Shaping a minibinder for the immunity protein Imm1

The surface that this binder covers on Imm1, an immunity protein from Pseudomonadota, is largely helical and mixes nonpolar side chains with charged ones. The binder is a helical miniprotein of 73 residues. All structures here are predicted, and every verdict on binding is computed from them rather than measured.

Target sequence: MTVSISFNGCTESIVSLKELGEALNRFDEVPQFELWVSAVDGPSMCMLRNCEHAWLMYLRHEGDSGFTSIGKAGQPGNEEYTLSNGQKDEYPVAWCIQVEQCYKAIADFYVNDGARPEWIDWLES

Starting binder sequence: MAERVRRRFTREQLEVLRRVFEKSEGSSPEDLADALRFVLRLMFDLDEEEAEEYVEILMEIGYDGLDFIIRNL

Computed backbone of the complex, before any changes:
Amino acid sequence: MTVSISFNGCTESIVSLKELGEALNRFDEVPQFELWVSAVDGPSMCMLRNCEHAWLMYLRHEGDSGFTSIGKAGQPGNEEYTLSNGQKDEYPVAWCIQVEQCYKAIADFYVNDGARPEWIDWLES
Amino acid sequence: MAERVRRRFTREQLEVLRRVFEKSEGSSPEDLADALRFVLRLMFDLDEEEAEEYVEILMEIGYDGLDFIIRNL
Repeated sequence: MTVSISFNGCTESIVSLKELGEALNRFDEVPQFELWVSAVDGPSMCMLRNCEHAWLMYLRHEGDSGFTSIGKAGQPGNEEYTLSNGQKDEYPVAWCIQVEQCYKAIADFYVNDGARPEWIDWLES
Repeated sequence: MAERVRRRFTREQLEVLRRVFEKSEGSSPEDLADALRFVLRLMFDLDEEEAEEYVEILMEIGYDGLDFIIRNL
């Protein structure tokens, strides 16, 4: 499967698991980012990261209201993230899962042709 | 070798590994090994030593060996 990856607004095509793995290793060195992984004319997954805080959004198609991860249900408060356009937005801490779980979900998405990983707790928006 | 793979991984994990072979069709052996290593390390949480061990085993049994294991679970 070919996916389009946008890392902090810089887009590249990924055509293999090797390329995906190499890209994720590079991105992991950056503590704050917005990462989109999109199947052509299909679903997409977004990872927002600020240091140890991270969460996922899954869209079934362009324009979908989507799904968000839930990792710390019941925890109050927000965490700030910097988006690709430089805008700063806050999102609930309750949505956060471990950074490594985000990478596992992205790999799962790729291997399973864009399917939503079932082992993540999702909240439909 | 096949028995070790059968006992080490769940059906679900074996099916993922089969998909790795399918997505790596036409790739060099090095690229396939890298893809297998990536999945074993990141998705299955194997450490580096164990991942390398199973990369070698999976490369040896190949897609046909893996498919045979899955069909006979």

At the start, the binder's second helix lays R19, V20 and K23 against a target patch formed by L17, Y110 and V111. Its third helix, from D31 to M43, reaches from target K18 across to Y103, K104, A107 and D108. Each round edits the template, meaning the best design so far, and is compared with it.

Round 1 changes R to W at position 19, and the design ranks far lower. The arginine rests against target V111, whereas the tryptophan variant cannot be placed reliably on the target. A broad, rigid ring may fit poorly where a slender, flexible chain lay.

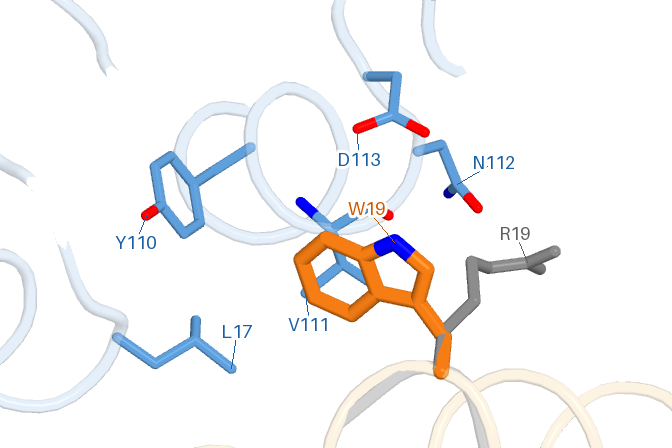
R to W at position 19, overlaid on the earlier pose near target Y110, V111 and N112, with the old side chain gray, the new one orange and target residues blue. Throughout, dashed lines are the polar contacts of just the one model drawn; a bond that most other predictions lack is treated as absent in the text.

In round 2, M to R at position 43 is predicted to diminish binding sharply. Methionine touches target A107 and D108. Arginine could in principle pair with that aspartate, but no dependable complex emerges, perhaps because a charge is costly to bury beside the alanine.

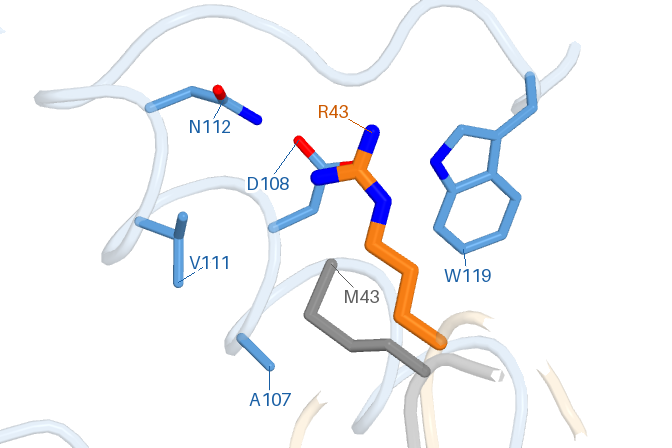
M to R at position 43, beside target A107, D108 and V111.

Round 3 combines D to W at position 34 with L to V at position 66, and is predicted to bind far better. The aspartate touched only target K18, while tryptophan spreads over K18, G21 and E22. Glycine has no side chain, so it leaves an open stretch of helix that a flat ring can cover. Binder position 66 makes no lasting target contact before or after, which makes tryptophan the likelier cause, though neither edit is tested alone. Both enter the template.

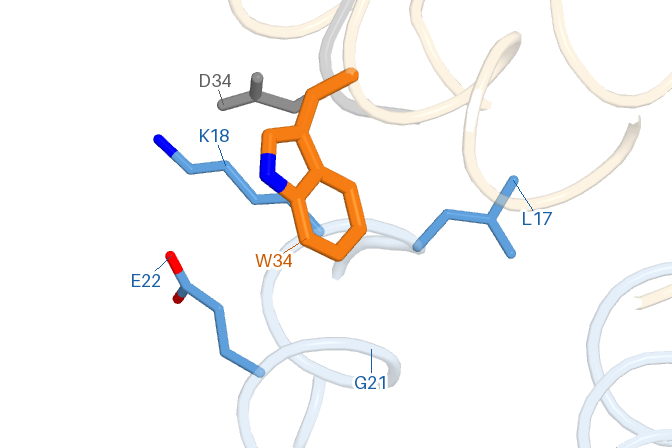
D to W at position 34, with target K18, G21 and E22.

Round 4 makes V to M at position 20 and M to D at position 43, and ranks far lower. In the template, valine meets target L17 and methionine meets target A107 and D108. The variant has no trustworthy placement. Repulsion between the new aspartate and D108 is plausible, but crowding at L17 could also contribute.

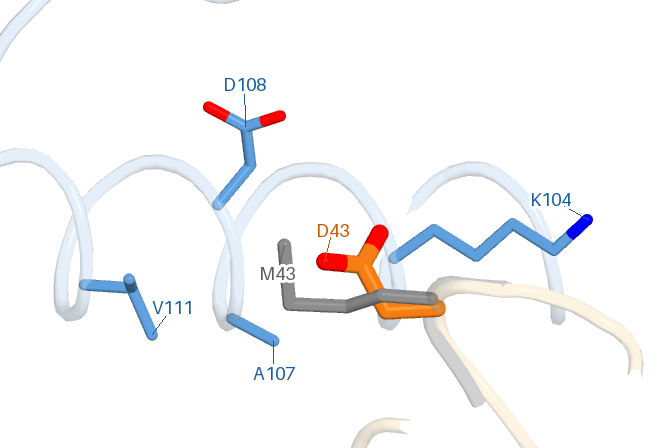
M to D at position 43, overlaid on the earlier pose near target A107 and D108.

Together, D to Q at position 31 and W to E at position 34 are expected to hurt greatly in round 5. They remove a salt bridge to target K18 and the ring covering K18, G21 and E22, and the binding arrangement becomes uncertain. Glutamate might also repel target E22, although the effects cannot be separated.

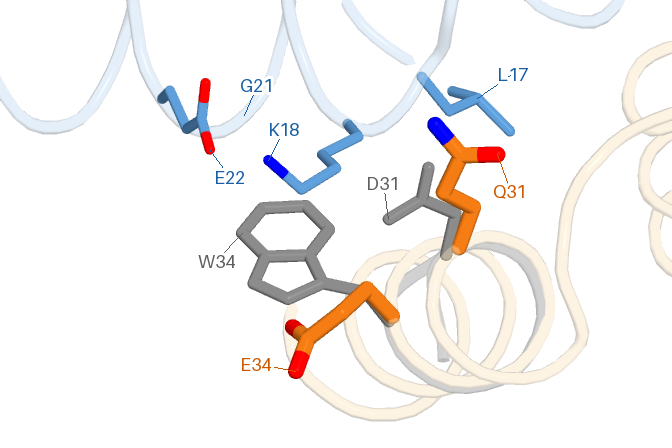
D to Q at position 31 and W to E at position 34, near target K18, G21 and E22.

Round 6, V to Y at position 16, ranks far lower. Tyrosine keeps the valine's contact with target V111 and adds a hydrogen bond to target D108. Binder R19 gains polar links to the target's V111 backbone and D113, while binder M43 shifts from target A107 to K104. The contacts do not clearly explain the drop, though the larger ring may disturb the methionine's packing.

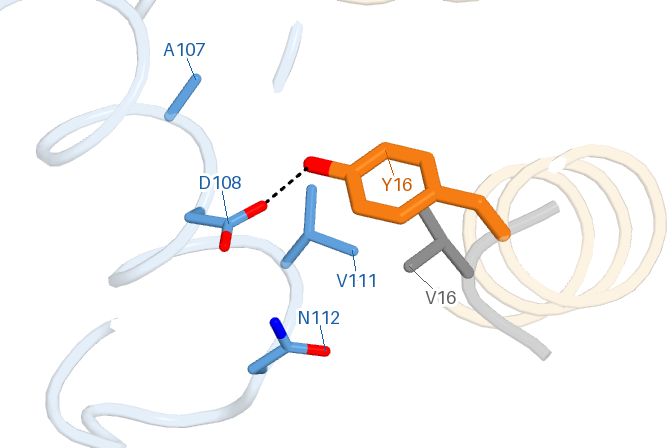
V to Y at position 16, with target A107, D108 and V111.

With W to D at position 34 and F to P at position 38, round 7 is predicted to bind much worse. Both rings lay over target G21, and the phenylalanine also reached target L17 and A107. No convincing complex is found without them. Lost packing is a likely cause, and proline may also distort the binder's third helix.

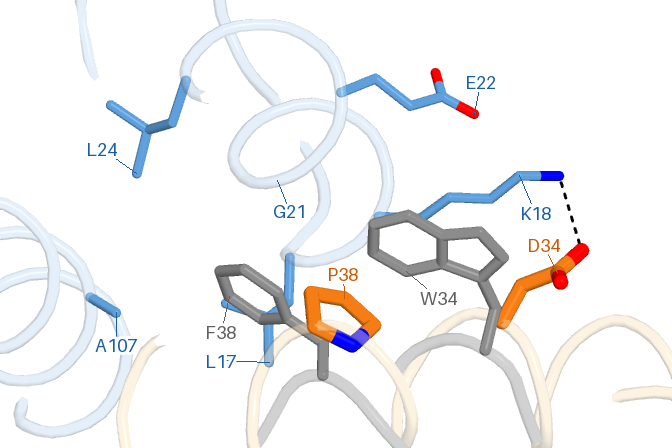
W to D at position 34 and F to P at position 38, near target L17, G21 and A107.

Round 8 tries A to F at position 35, which is expected to hurt severely. Alanine sits against target L17, and the variant's position on the target is unresolved. There is probably room here for a methyl group but too little for a ring.

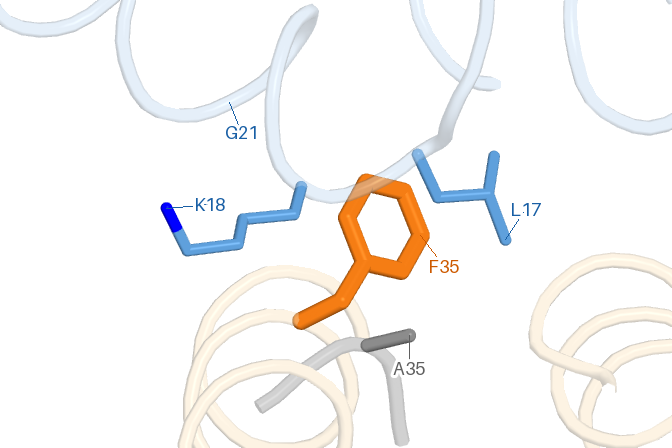
A to F at position 35, beside target L17, K18 and G21.

L to A at position 42 ranks far lower in round 9. Leucine lies against target Y103 and K104, whose ring and long aliphatic stem offer nonpolar surface. The alanine variant yields no reliable complex, plausibly because its side chain is too short to reach them.

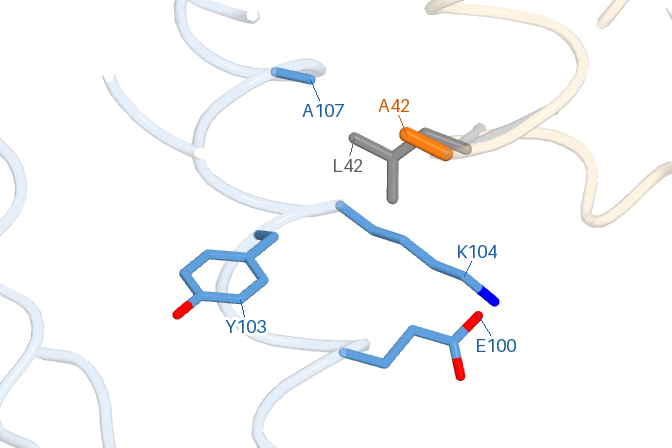
L to A at position 42, with target Y103 and K104.

Round 10 pairs W to Y at position 34 with L to D at position 42, and predicted binding is much worse. The variant cannot be docked with confidence. Tyrosine offers less surface to the target around G21, and aspartate puts a charge where leucine met target Y103 and K104. Either edit could be responsible.

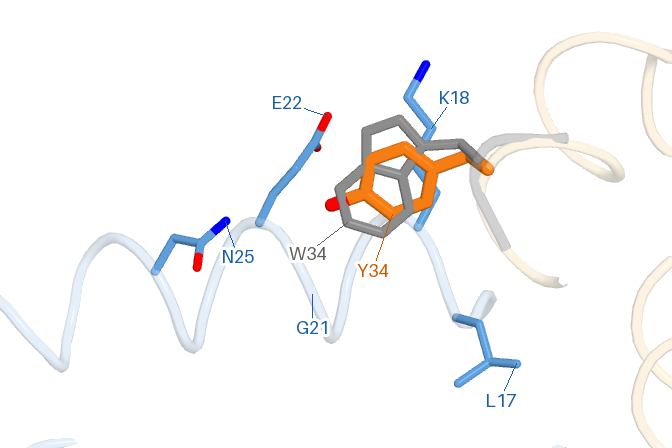
W to Y at position 34, near target K18, G21 and E22.

In round 11, W replaces the template's leucine through the edit L to W at position 42, and the design ranks far lower. Tryptophan touches target E100 instead of Y103 and K104, and binder V20 loses target L17. The ring seems too large for the leucine's place and may nudge the whole binder.

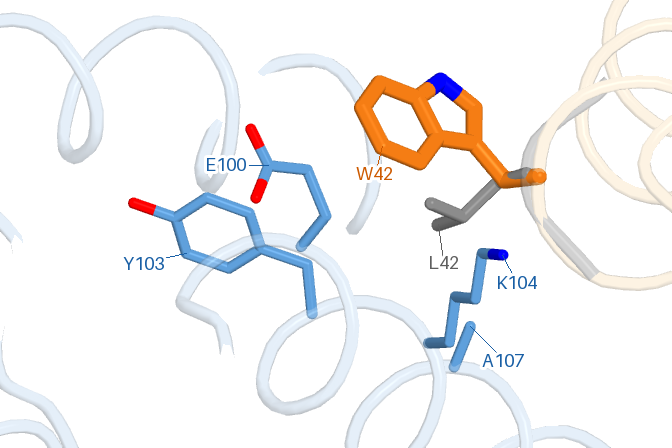
L to W at position 42, with target E100, Y103 and K104.

Round 12 introduces M to Y at position 43 and is predicted to diminish binding greatly. Tyrosine leans on target D108 and hydrogen-bonds to it, but gives up A107. Binder R19 trades its packing against target V111 for a backbone hydrogen bond. As in round 6, new polar links appear to be poor compensation for a close nonpolar fit at A107.

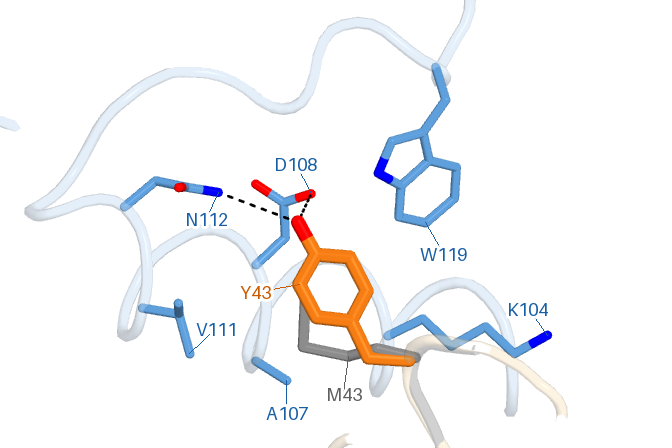
M to Y at position 43, beside target A107, D108 and V111.

Round 13, R to M at position 19, is predicted to bind worse. In the current template, arginine both touches target V111 and hydrogen-bonds to target N112. Methionine preserves only the first contact, so the missing polar tip may account for the decline.

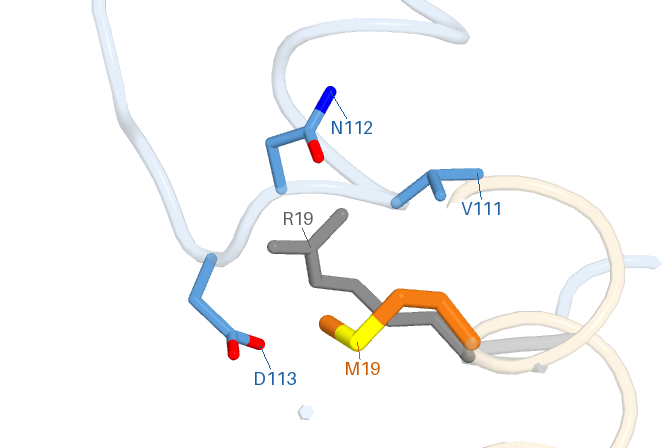
R to M at position 19, near target V111, N112 and D113.

R to G at position 19 ranks far lower in round 14. Glycine has no side chain to offer target V111 or N112, it tends to weaken helices, and the modelled complex is unreliable. Since methionine costs less than glycine or tryptophan, this position seems to favor a long, flexible chain.

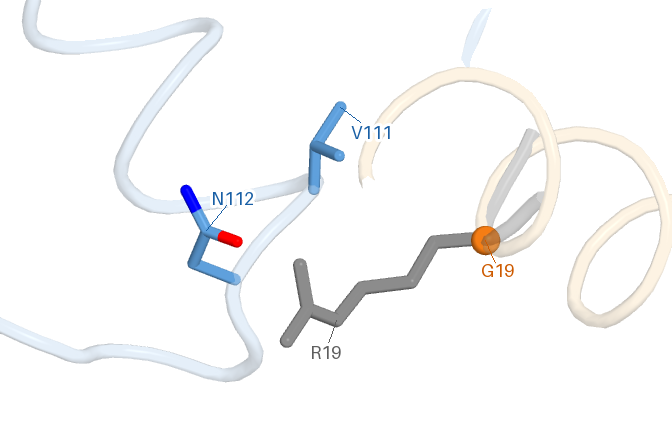
R to G at position 19, with target V111 and N112.

Round 15 makes L to F at position 42, an edit expected to hurt substantially. Phenylalanine still meets target Y103 and K104, yet binder V20 parts from target L17. As with tryptophan, a differently shaped side chain here may unsettle packing elsewhere along the interface.

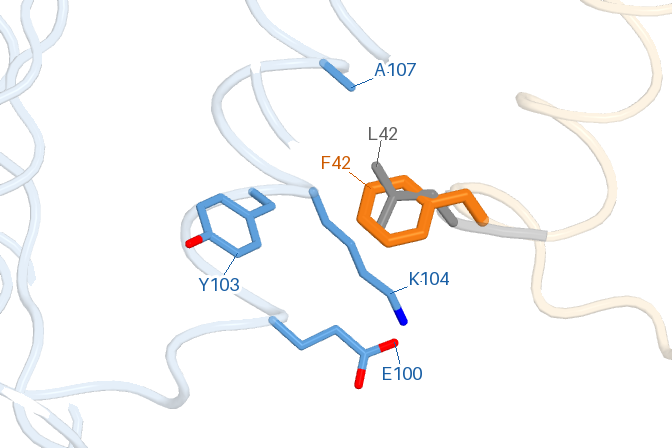
L to F at position 42, beside target Y103, K104 and A107.

In round 16, V to K at position 16 accompanies L to F at position 42, and the design ranks far lower. Lysine exchanges the valine's contact with target V111 for a salt bridge to D108. Binder R19 pairs with target D113, and binder K23 bonds to the backbone of target Y110, but binder V20 again loses target L17. The added polar contacts do not rescue the phenylalanine variant.

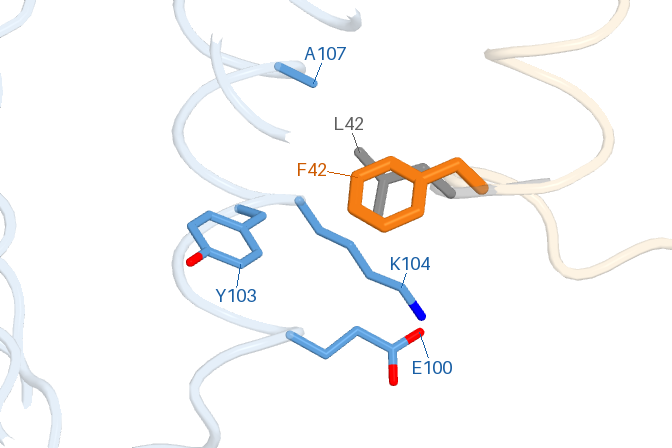
L to F at position 42, with target E100, Y103 and K104.

Round 17 joins K to H at position 23 with L to V at position 42, and is predicted to bind much worse. Histidine keeps target V111, loses Y110 and replaces the salt bridge to D113 with a hydrogen bond. Valine retains target K104 but misses Y103, and binder V20 leaves target L17. This thinner packing probably outweighs two apparent gains: binder R19 pairs with target D113, and binder D45 no longer lies near the like charge of target E100. Neither edit's share is known.

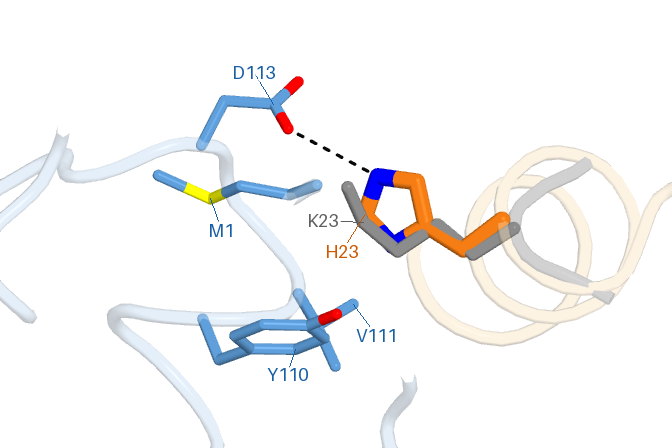
K to H at position 23, near target Y110, V111 and D113.

Round 18 changes K to L at position 23 and is predicted to boost binding. Leucine gives up the salt bridge to target D113, keeps Y110 and V111, and adds target M1. These three residues offer a largely nonpolar surface, which may reward a branched hydrocarbon more than the ion pair rewarded lysine. The edit joins the template.

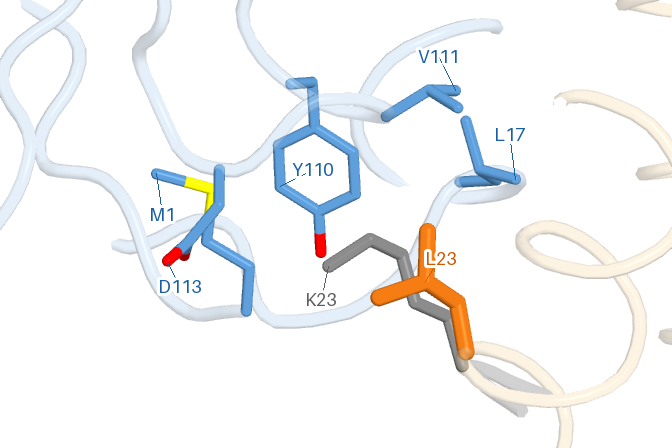
K to L at position 23, with target M1, Y110, V111 and D113.

The best design overall carries D to W at position 34, L to V at position 66 and K to L at position 23. It ranks far higher than the start, and its interface is predicted with confidence.

Final binder sequence: MAERVRRRFTREQLEVLRRVFELSEGSSPEDLAWALRFVLRLMFDLDEEEAEEYVEILMEIGYDGVDFIIRNL

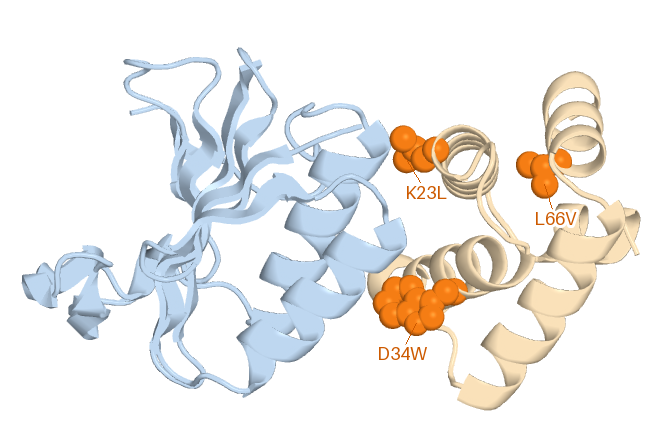
The whole final complex, with the target pale blue, the binder pale orange and side chains that differ from the start as orange spheres.

Against Imm1, the predictions favor closely fitted nonpolar packing. On the binder's third helix, this means aromatic rings over target G21, as W34 and F38 provide, although both positions are only edited alongside others. It also means a small residue at 35 against target L17, leucine at 42 against target Y103 and K104, and methionine at 43 against target A107 and D108. On the second helix, the predictions favor keeping compact valines at 16 and 20, a long, flexible arginine at 19 beside target V111, and leucine at 23 against target M1, Y110 and V111. Binder D31 and D45 complete the modelled interface with salt bridges to target K18 and K104, respectively.

The predictions discourage large rings at binder positions 16, 19, 35, 42 and 43, very short side chains at 19 and 42, and charge at 43. Extra hydrogen bonds and salt bridges are not expected to help when they come at the cost of the existing nonpolar fit.